The target is a domain-sized protein annotated as related to the baseplate plug gp18 of the cyanophage Pam3, here from Gammaproteobacteria. In tailed phages, the baseplate is the structure at the tail's tip that engages the host cell.

Target sequence: MYKIKLKSMPYQEFHFTIRDCKLRVTLRYNSIGTQWFMDVYDVKKQKVIVQGAALVVGTPILWRSPTEYYFYLTDEEQLGLDPIFMDDLDSRCVLHVGLKSEVLDEAI

The binder is a nanobody, a single antibody domain that usually grips its target through three loops, CDR1, CDR2 and CDR3. Residues in both proteins are numbered straight along the chains shown, not by an antibody scheme.

Starting binder: QVQLVESGGGLVQPRGSLRLSCAASGFISNYLAMSWYRQAPGKEREMVSTILRFNGDTNYSDSVKGRFTISRDNAKNTVYLHMNSLKPEDTAVYYCNAFFGDDRPWGQGTQVTVSS

Modelled complex:
Amino acid sequence: MYKIKLKSMPYQEFHFTIRDCKLRVTLRYNSIGTQWFMDVYDVKKQKVIVQGAALVVGTPILWRSPTEYYFYLTDEEQLGLDPIFMDDLDSRCVLHVGLKSEVLDEAI
Amino acid sequence: QVQLVESGGGLVQPRGSLRLSCAASGFISNYLAMSWYRQAPGKEREMVSTILRFNGDTNYSDSVKGRFTISRDNAKNTVYLHMNSLKPEDTAVYYCNAFFGDDRPWGQGTQVTVSS
Repeated sequence: MYKIKLKSMPYQEFHFTIRDCKLRVTLRYNSIGTQWFMDVYDVKKQKVIVQGAALVVGTPILWRSPTEYYFYLTDEEQLGLDPIFMDDLDSRCVLHVGLKSEVLDEAI
Repeated sequence: QVQLVESGGGLVQPRGSLRLSCAASGFISNYLAMSWYRQAPGKEREMVSTILRFNGDTNYSDSVKGRFTISRDNAKNTVYLHMNSLKPEDTAVYYCNAFFGDDRPWGQGTQVTVSS
């Protein structure tokens, strides 16, 4: 896994490449529900991968999808608390991206 | 700071059984997976088994399928490797590893020796 740097902004969008996929990721804060949501779009395939995935700590996003990648949110204070404030993604909570094969190890 | 401590290694007869433990301290909510690896003298370190924290899904190398079982106790932050039907080729130092954020902390290892 490696870390994605985020900001305390209610809407943010970034691109990166993993396993030959160019992804556009959008993060959106809902101040009414006090939740963060993630959208993932595959630029090369021109395909929506997921819309409105809730950012929660400790449950990998896209793990059950046919993608080779997943996203994983950690709580650096080790309280297991989901991000509920706008600034939680700029400090306490850290978003990671990784390959499922690295977790399961290729020696299977 | 995360620390992993393996225990339960020892000398065992062929076809015998052992249970290894890996206790984690310093964090409990952030690891994605815990794994057992092993390294015999003169060989590369190889994966033995992996368990995911969030749903308990497991994976095994072909060399141990049907003989070894990985399990967890989240309340104790401990992962176990139950080894049955042990063979001389299972002789190795067994390491636990956590898949934790950007980091992959390792334990110091525990020796398992299966006598001929």

The site on the target combines three surfaces. Strand residues Y70, Y72, T74, D75 and H96 offer aromatic rings and polar groups. A helix carrying E102, V103, E106 and A107 mixes acidic and greasy patches. Loops around M1, V57 to P60, W63 and Q78 to G80 frame the rest. In the starting model, the binder's CDR1 lay along the strands, F54 in CDR2 sat against T59, P60 and W63, and F99 in CDR3 covered M1, E102 and V103. Every structure here was predicted, and each edit was judged from the modelled complex, not from a binding experiment.

## Step 1: T58A

Binder with T58A: a predicted hit comparable to the current lead, which stayed as it was. T58, in the binder's CDR2, had no lasting contact with the target, and neither did A58. Trading a small polar side chain for a smaller one probably mattered little because nothing on the target depended on it.

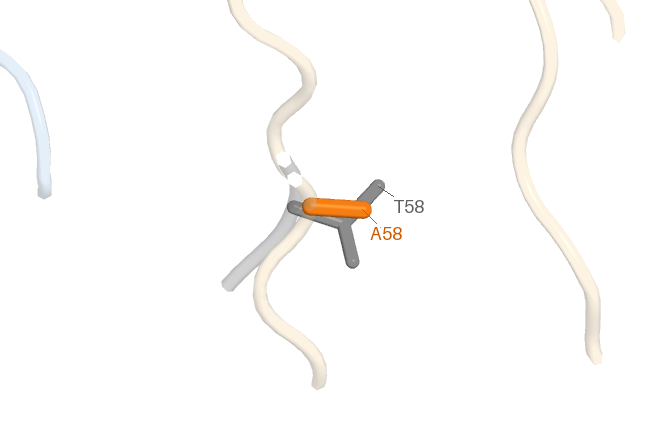
Close-up of T58A, with the old side chain in gray and the new one in orange; no target residue (blue) is close enough to be drawn. Here and below, any dashes link polar atoms that lie close in one sampled model; the description keeps to bonds found in a majority of the models.

## Step 2: F54L and G101L

The F54L, G101L form of the binder was predicted to grip the target far less tightly, so neither edit was kept. In the lead, the binder's F54 covered the target's T59, P60 and W63, while G101 in CDR3 only grazed M1 and H96. The model of the edited complex was too uncertain to read new contacts from. The loss therefore can't be explained by contacts or assigned to either edit.

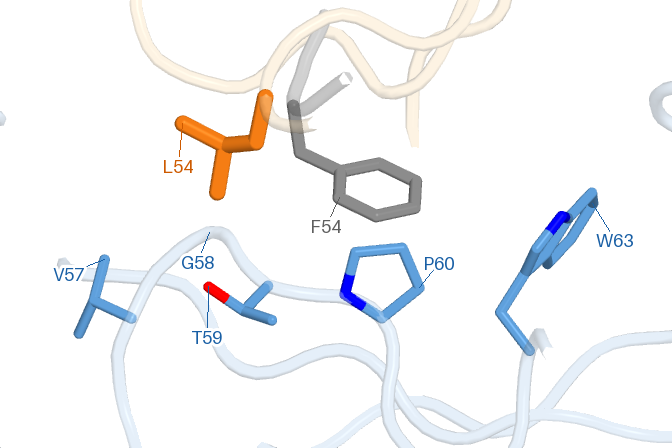
Close-up of F54L beside the target's V57, G58, T59, P60 and W63.

## Step 3: F54V and F99M

Introducing F54V and F99M together gave a predicted decline in binding, and the lead was unchanged. V54 kept only P60 of the three target residues F54 had touched. M99 still reached M1 and V103 but let go of E102. Both new side chains lack an aromatic ring, and the smaller valine probably covered less of the loop, though the pair leaves each edit's share unknown.

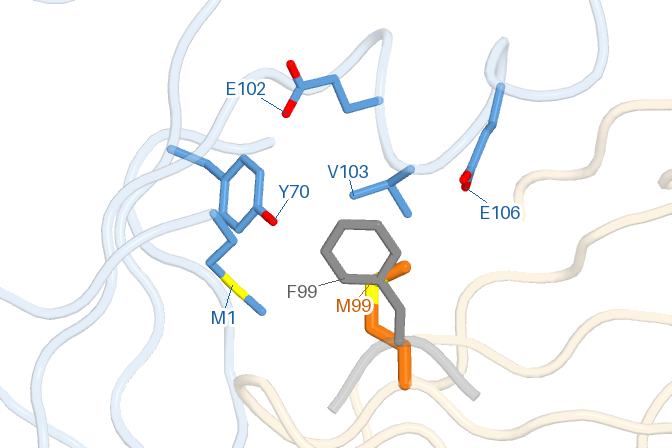
Close-up of F99M with the target's M1, Y70, E102, V103 and E106.

## Step 4: R104K

Entry for R104K: relative to the current lead, predicted binding persisted unchanged, and R104 stayed. This CDR3 arginine had only skimmed the target's E102, and K104 made no lasting contact. Both side chains are positively charged, and so light a touch was probably contributing little in this pose.

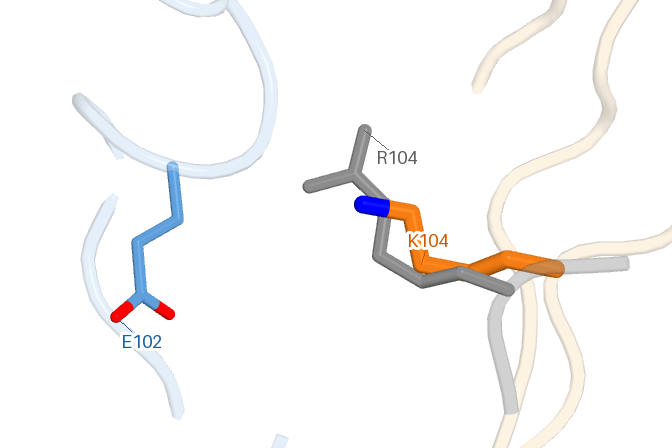
Close-up of R104K near the target's E102.

## Step 5: F99L

Binder with F99L: again a predicted hit comparable to the current lead, and F99 was retained. L99 held on to the target's M1 and V103 but lost E102. Elsewhere, the binder's L32 gained M1 and L52 gained L104, while Y37 lost its hydrogen bond to D105. Leucine is greasy like phenylalanine, which may be why the swap was tolerated here.

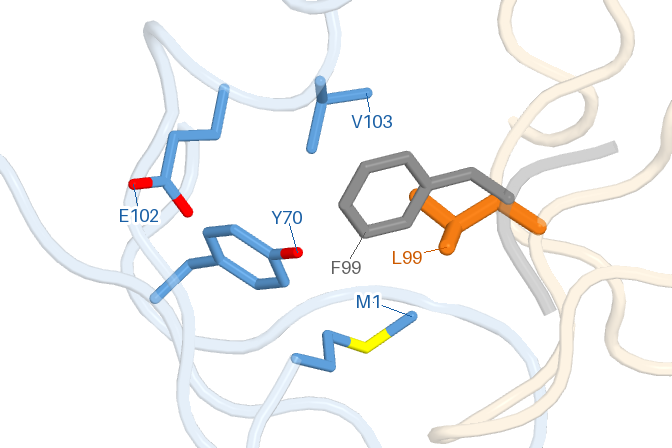
Close-up of F99L with the target's M1, Y70, E102 and V103.

## Step 6: S29G

The S29G form of the binder was predicted to grip the target more tightly, and it became the current lead. S29, in CDR1, had only light contact with the target's Y72, Q78, L79 and G80. With glycine there, the binder's pose shifted and G29's backbone hydrogen-bonded to Y72. The binder's F27 now met V57 and G80, and T50 met A107, at the cost of Y37's contacts with D105. Removing a side chain may have let CDR1 settle closer.

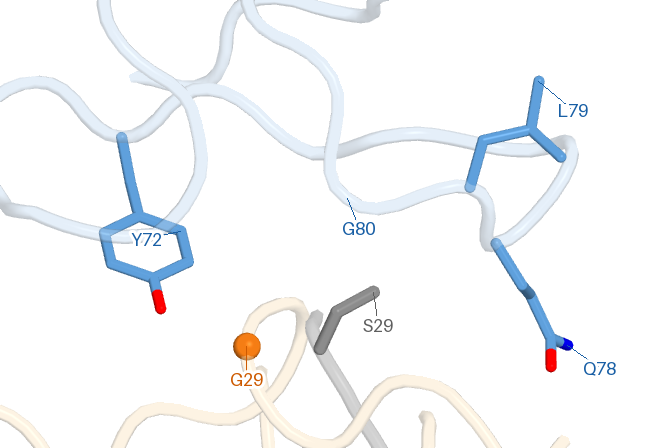
Close-up of S29G with the target's Y72, Q78, L79 and G80.

## Step 7: F100Q

Introducing F100Q gave a predicted decline in binding, so F100 stayed. In the lead, this CDR3 phenylalanine lay against the target's M1, Y72, T74 and H96; Q100 merely brushed M1. The pose shifted too, and the binder lost F27's contacts with V57 and G80 along with G29's bond to Y72. A polar, non-aromatic side chain was probably a poor replacement for a large greasy ring here.

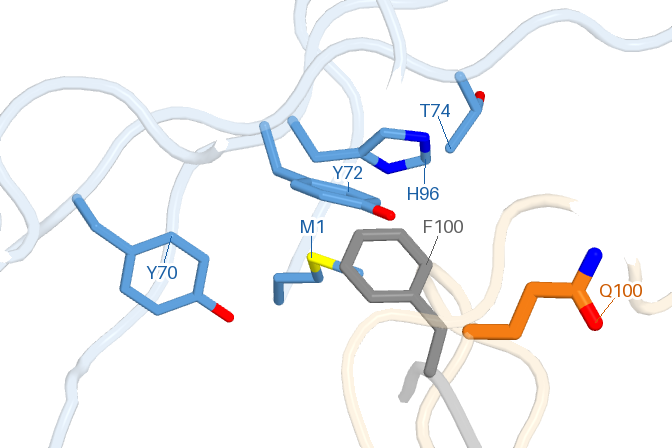
Close-up of F100Q with the target's M1, Y70, Y72, T74 and H96.

## Step 8: G29N

Entry for G29N: relative to the current lead, predicted binding deteriorated, and G29 was kept. N29 lost the backbone hydrogen bond to the target's Y72 and only lightly touched G58 and G80. The neighbouring N30 picked up a backbone bond to Y72, but F27 lost V57 and G80, and T50 lost A107. The added side chain was probably too bulky for this spot.

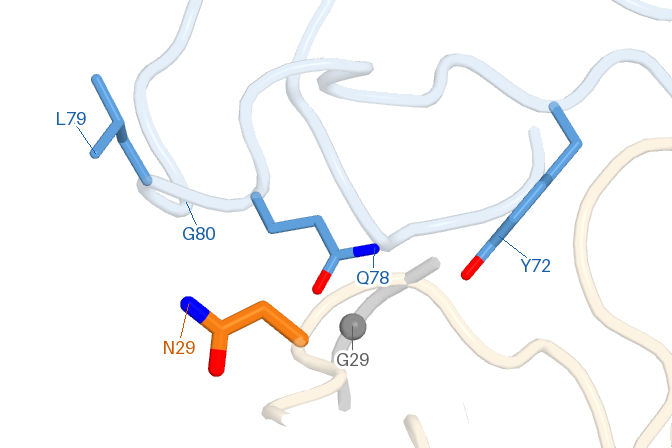
Close-up of G29N with the target's Y72, Q78, L79 and G80.

## Step 9: N55M and F100V

Binder with N55M and F100V: a far weaker predicted hit than the current lead, which carried on without them. M55, in CDR2, gained contact with the target's P60 and R64, where N55 had only grazed W63. V100, however, lost all four residues that F100 had covered. Valine is probably too small to fill that space, but the edits came as a pair and their effects can't be separated.

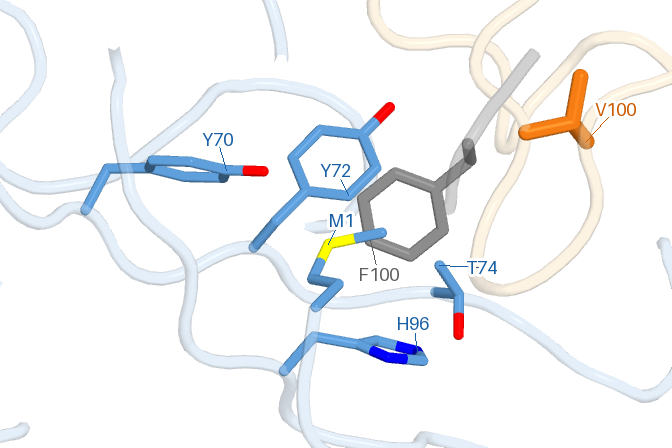
Close-up of F100V with the target's M1, Y70, Y72, T74 and H96.

## Step 10: L32H and L52F

The L32H, L52F form of the binder was predicted to grip the target less tightly, and both leucines remained. H32, in CDR1, kept the target's Y70, Y72 and V103 and added a hydrogen bond to Y70, but lost P60. F52, in CDR2, left W63 for V103, L104 and A107 on the helix. These contacts look at least as rich as before, so they don't explain the decline.

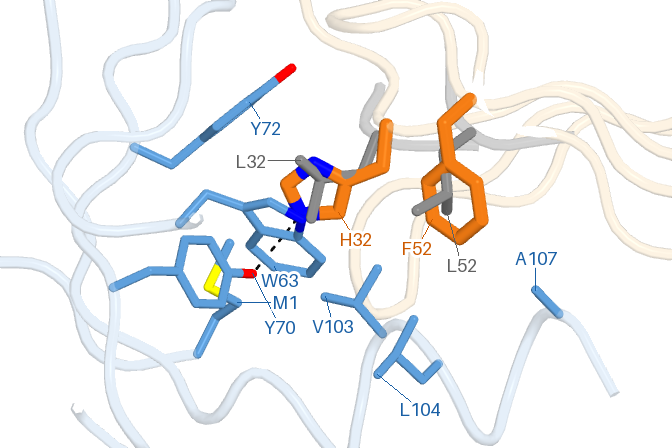
Close-up of L32H and L52F with the target's M1, W63, Y70, Y72, V103, L104 and A107.

## Step 11: G29R

Introducing G29R gave a predicted decline in binding, and G29 stayed in the lead. R29 touched the target's Y72, Q78 and L79 only lightly, and the glycine's backbone bond to Y72 was gone. The pose shifted, again costing F27 its contacts with V57 and G80 and T50 its contact with A107. Arginine's long side chain was probably hard to accommodate here.

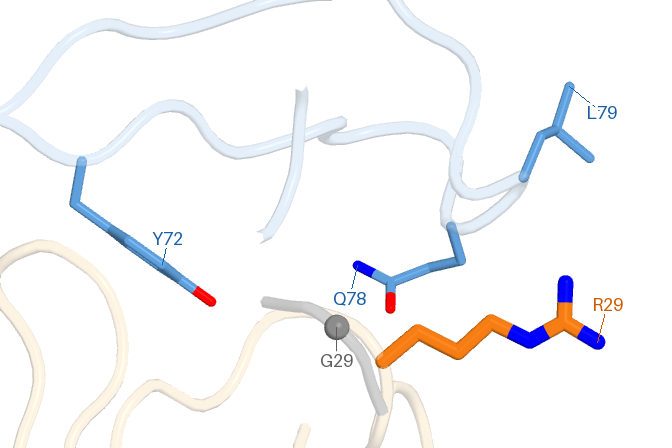
Close-up of G29R with the target's Y72, Q78 and L79.

## Step 12: N30D and G101T

Entry for N30D with G101T: relative to the current lead, predicted binding deteriorated, and neither was adopted. The side chain of N30, in CDR1, had bonded to the backbone of the target's D75 and rested on T74. D30 lost both, keeping only a backbone bond to Y72. T101 gained M1, Y72 and H96. An acidic side chain close to the target's D75 may have been unfavorable, but the pairing leaves the cause open.

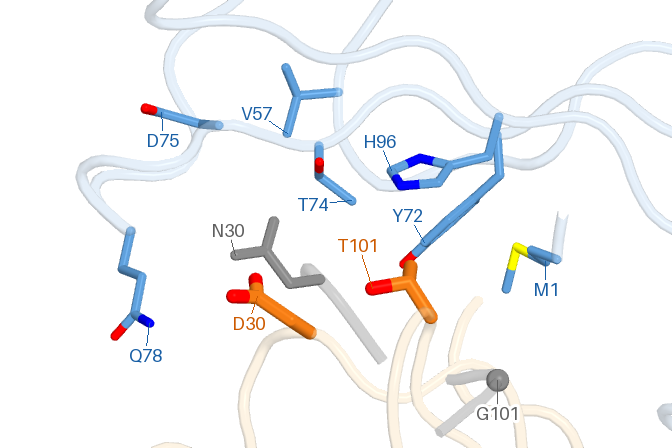
Close-up of N30D and G101T with the target's M1, V57, Y72, T74, D75, Q78 and H96.

## Step 13: A33L

Binder with A33L: a stronger predicted hit than the current lead, and so the new one, now carrying S29G and A33L. A33, at the end of CDR1, had not touched the target. L33 reached E106 and A107 on its helix. N59's side chain also gained a bond to the backbone of A107, though Y31 lost its backbone bond to Y72. The larger greasy side chain probably filled space that alanine left open.

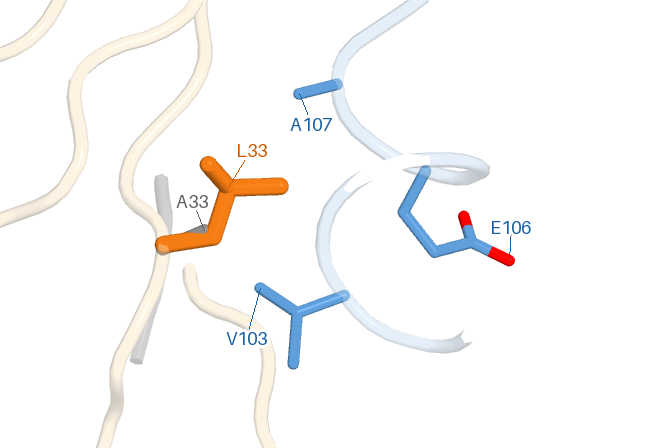
Close-up of A33L with the target's V103, E106 and A107.

## Step 14: G29L and F100L

The G29L, F100L form of the binder was predicted to grip the target less tightly, so both positions stayed as they were. L29 preserved the backbone bond to the target's Y72. L100 kept M1 and Y72 but lost Y70, T74 and H96. The smaller, non-aromatic leucine at 100 probably covered less surface, though G29L may have contributed to the loss.

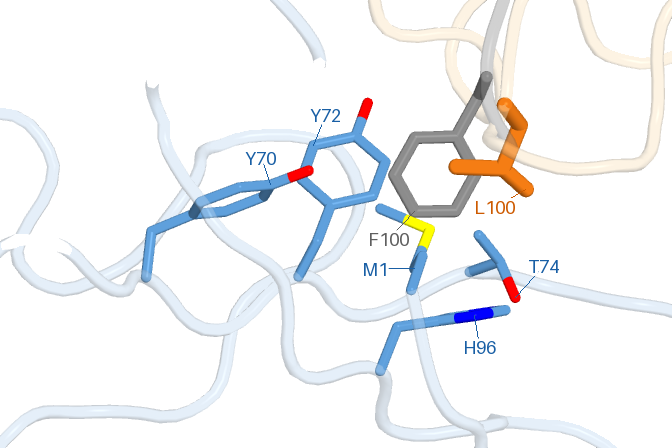
Close-up of F100L with the target's M1, Y70, Y72, T74 and H96.

## Step 15: L32I and F99W

Introducing L32I and F99W gave a predicted improvement in binding, and both joined S29G and A33L in the current lead. I32 kept the target's Y70, Y72 and V103 but gave up P60. In the previous lead F99 had met only E106; W99 spanned E102, V103 and E106. Tryptophan's larger aromatic surface probably helped cover the helix, although the pair doesn't show how much each edit gave.

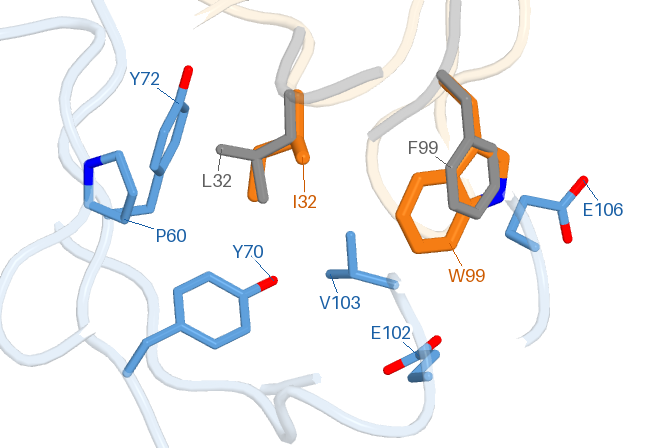
Close-up of L32I and F99W with the target's P60, Y70, Y72, E102, V103 and E106.

## Step 16: F27Y and N59W

Entry for F27Y with N59W: relative to the current lead, predicted binding persisted unchanged, and neither was carried forward. Y27 kept F27's contacts with the target and added a side-chain bond to the backbone of V57. W59 lay against L104, A107 and I108, where N59 had only skimmed the last two. The contacts grew without a predicted gain, which they don't explain.

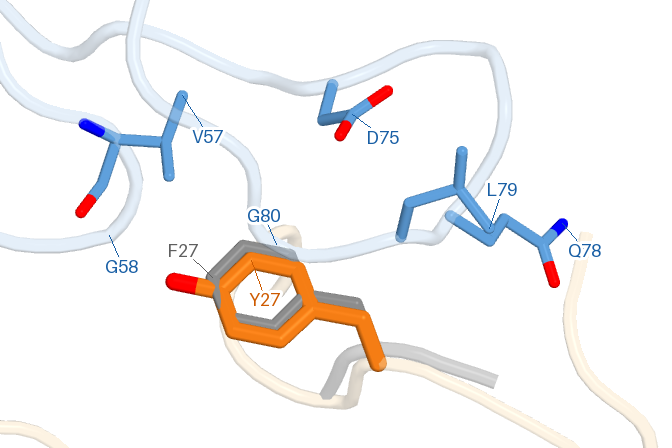
Close-up of F27Y with the target's V57, G58, D75, Q78, L79 and G80.

## Step 17: N30V

Binder with N30V: a far weaker predicted hit than the current lead, which kept N30. V30 still rested on the target's T74, but the side-chain bond to the backbone of D75 was lost. Nearby, F27 lost V57 and its backbone bond to Q78. Valine's side chain can't hydrogen-bond, which probably accounts for part of the drop.

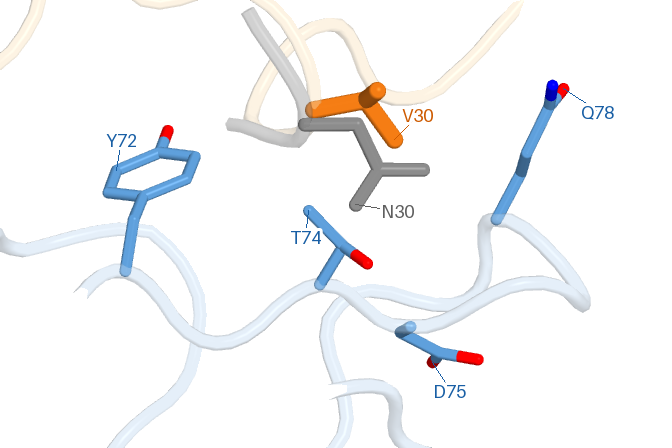
Close-up of N30V with the target's Y72, T74, D75 and Q78.

## Step 18: N30L and Y31H

The N30L, Y31H form of the binder was predicted to grip the target far less tightly, and the lead was unchanged. L30 lost both T74 and the bond to the target's D75, while H31 touched Y72 as lightly as Y31 had. F27 also let go of V57 and L79. Leucine, too, lacks a hydrogen-bonding side chain, but Y31H could share the blame.

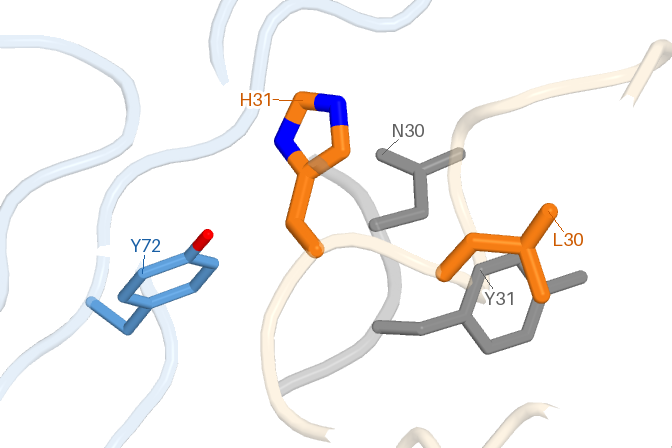
Close-up of N30L and Y31H near the target's Y72, with the old binder laid onto the new pose.

## Step 19: Y31I

Introducing Y31I gave a large predicted decline in binding, so Y31 stayed. Both Y31 and I31 met the target's Y72 only slightly, so direct contact doesn't explain the size of the drop. Around them, F27 lost V57, L79 and its backbone bond to Q78. The tyrosine may matter more for holding CDR1 in shape than for touching the target.

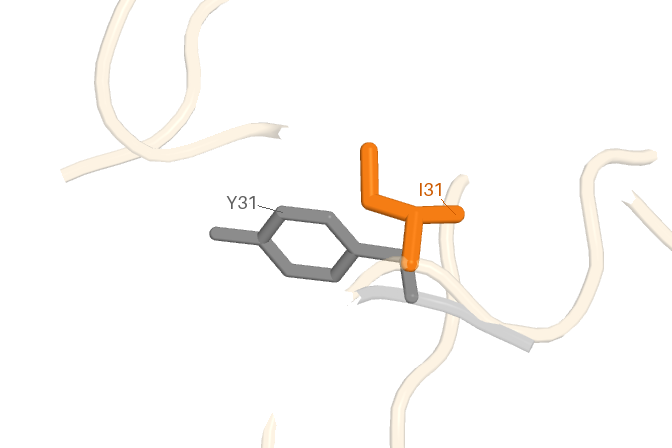
Close-up of Y31I, where no target residue is close enough to be drawn.

## The final design

The overall best was the lead from step 15, with S29G, L32I, A33L and F99W. It was predicted to bind far better than the starting binder, with a confidently modelled interface.

Final binder: QVQLVESGGGLVQPRGSLRLSCAASGFIGNYILMSWYRQAPGKEREMVSTILRFNGDTNYSDSVKGRFTISRDNAKNTVYLHMNSLKPEDTAVYYCNAWFGDDRPWGQGTQVTVSS

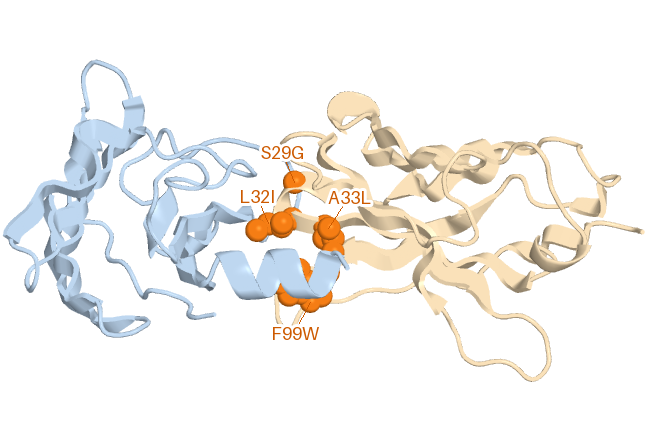
The whole final complex, with the target in pale blue, the binder in pale orange, and the side chains that differ from the start as orange spheres.

## What this target wants from a binder

Along the target's strands and neighbouring loops, the predictions favor a closely fitted CDR1. They favor glycine at 29: serine, asparagine and arginine each fared worse there, as did leucine alongside a second edit. They favor N30, whose side chain bonds to the backbone of D75; valine alone was costly, and aspartate and leucine fell in pairs. Y31 is best left alone despite its slight contact.

Facing the helix, a greasy leucine at 33 is favored to reach E106 and A107. Tryptophan at 99 looks promising for its broad cover, but it was only seen with L32I. Leucine at 99 held even in the starting binder, so an aromatic there may be helpful without being essential. In the final model R104 also forms a salt bridge with E106; lysine was tolerated there, but only before that bridge appeared.

F100 is favored as a large aromatic against M1, Y72, T74 and H96. Glutamine alone weakened binding, and valine and leucine did so in pairs. F54 probably plays a similar role against P60 and W63, though its smaller replacements were never tried alone. The predictions advise against side chains at 29, loss of the amide at 30 and shrinking the ring at 100. They also caution that added contacts, as at 27 and 59, need not bring tighter binding.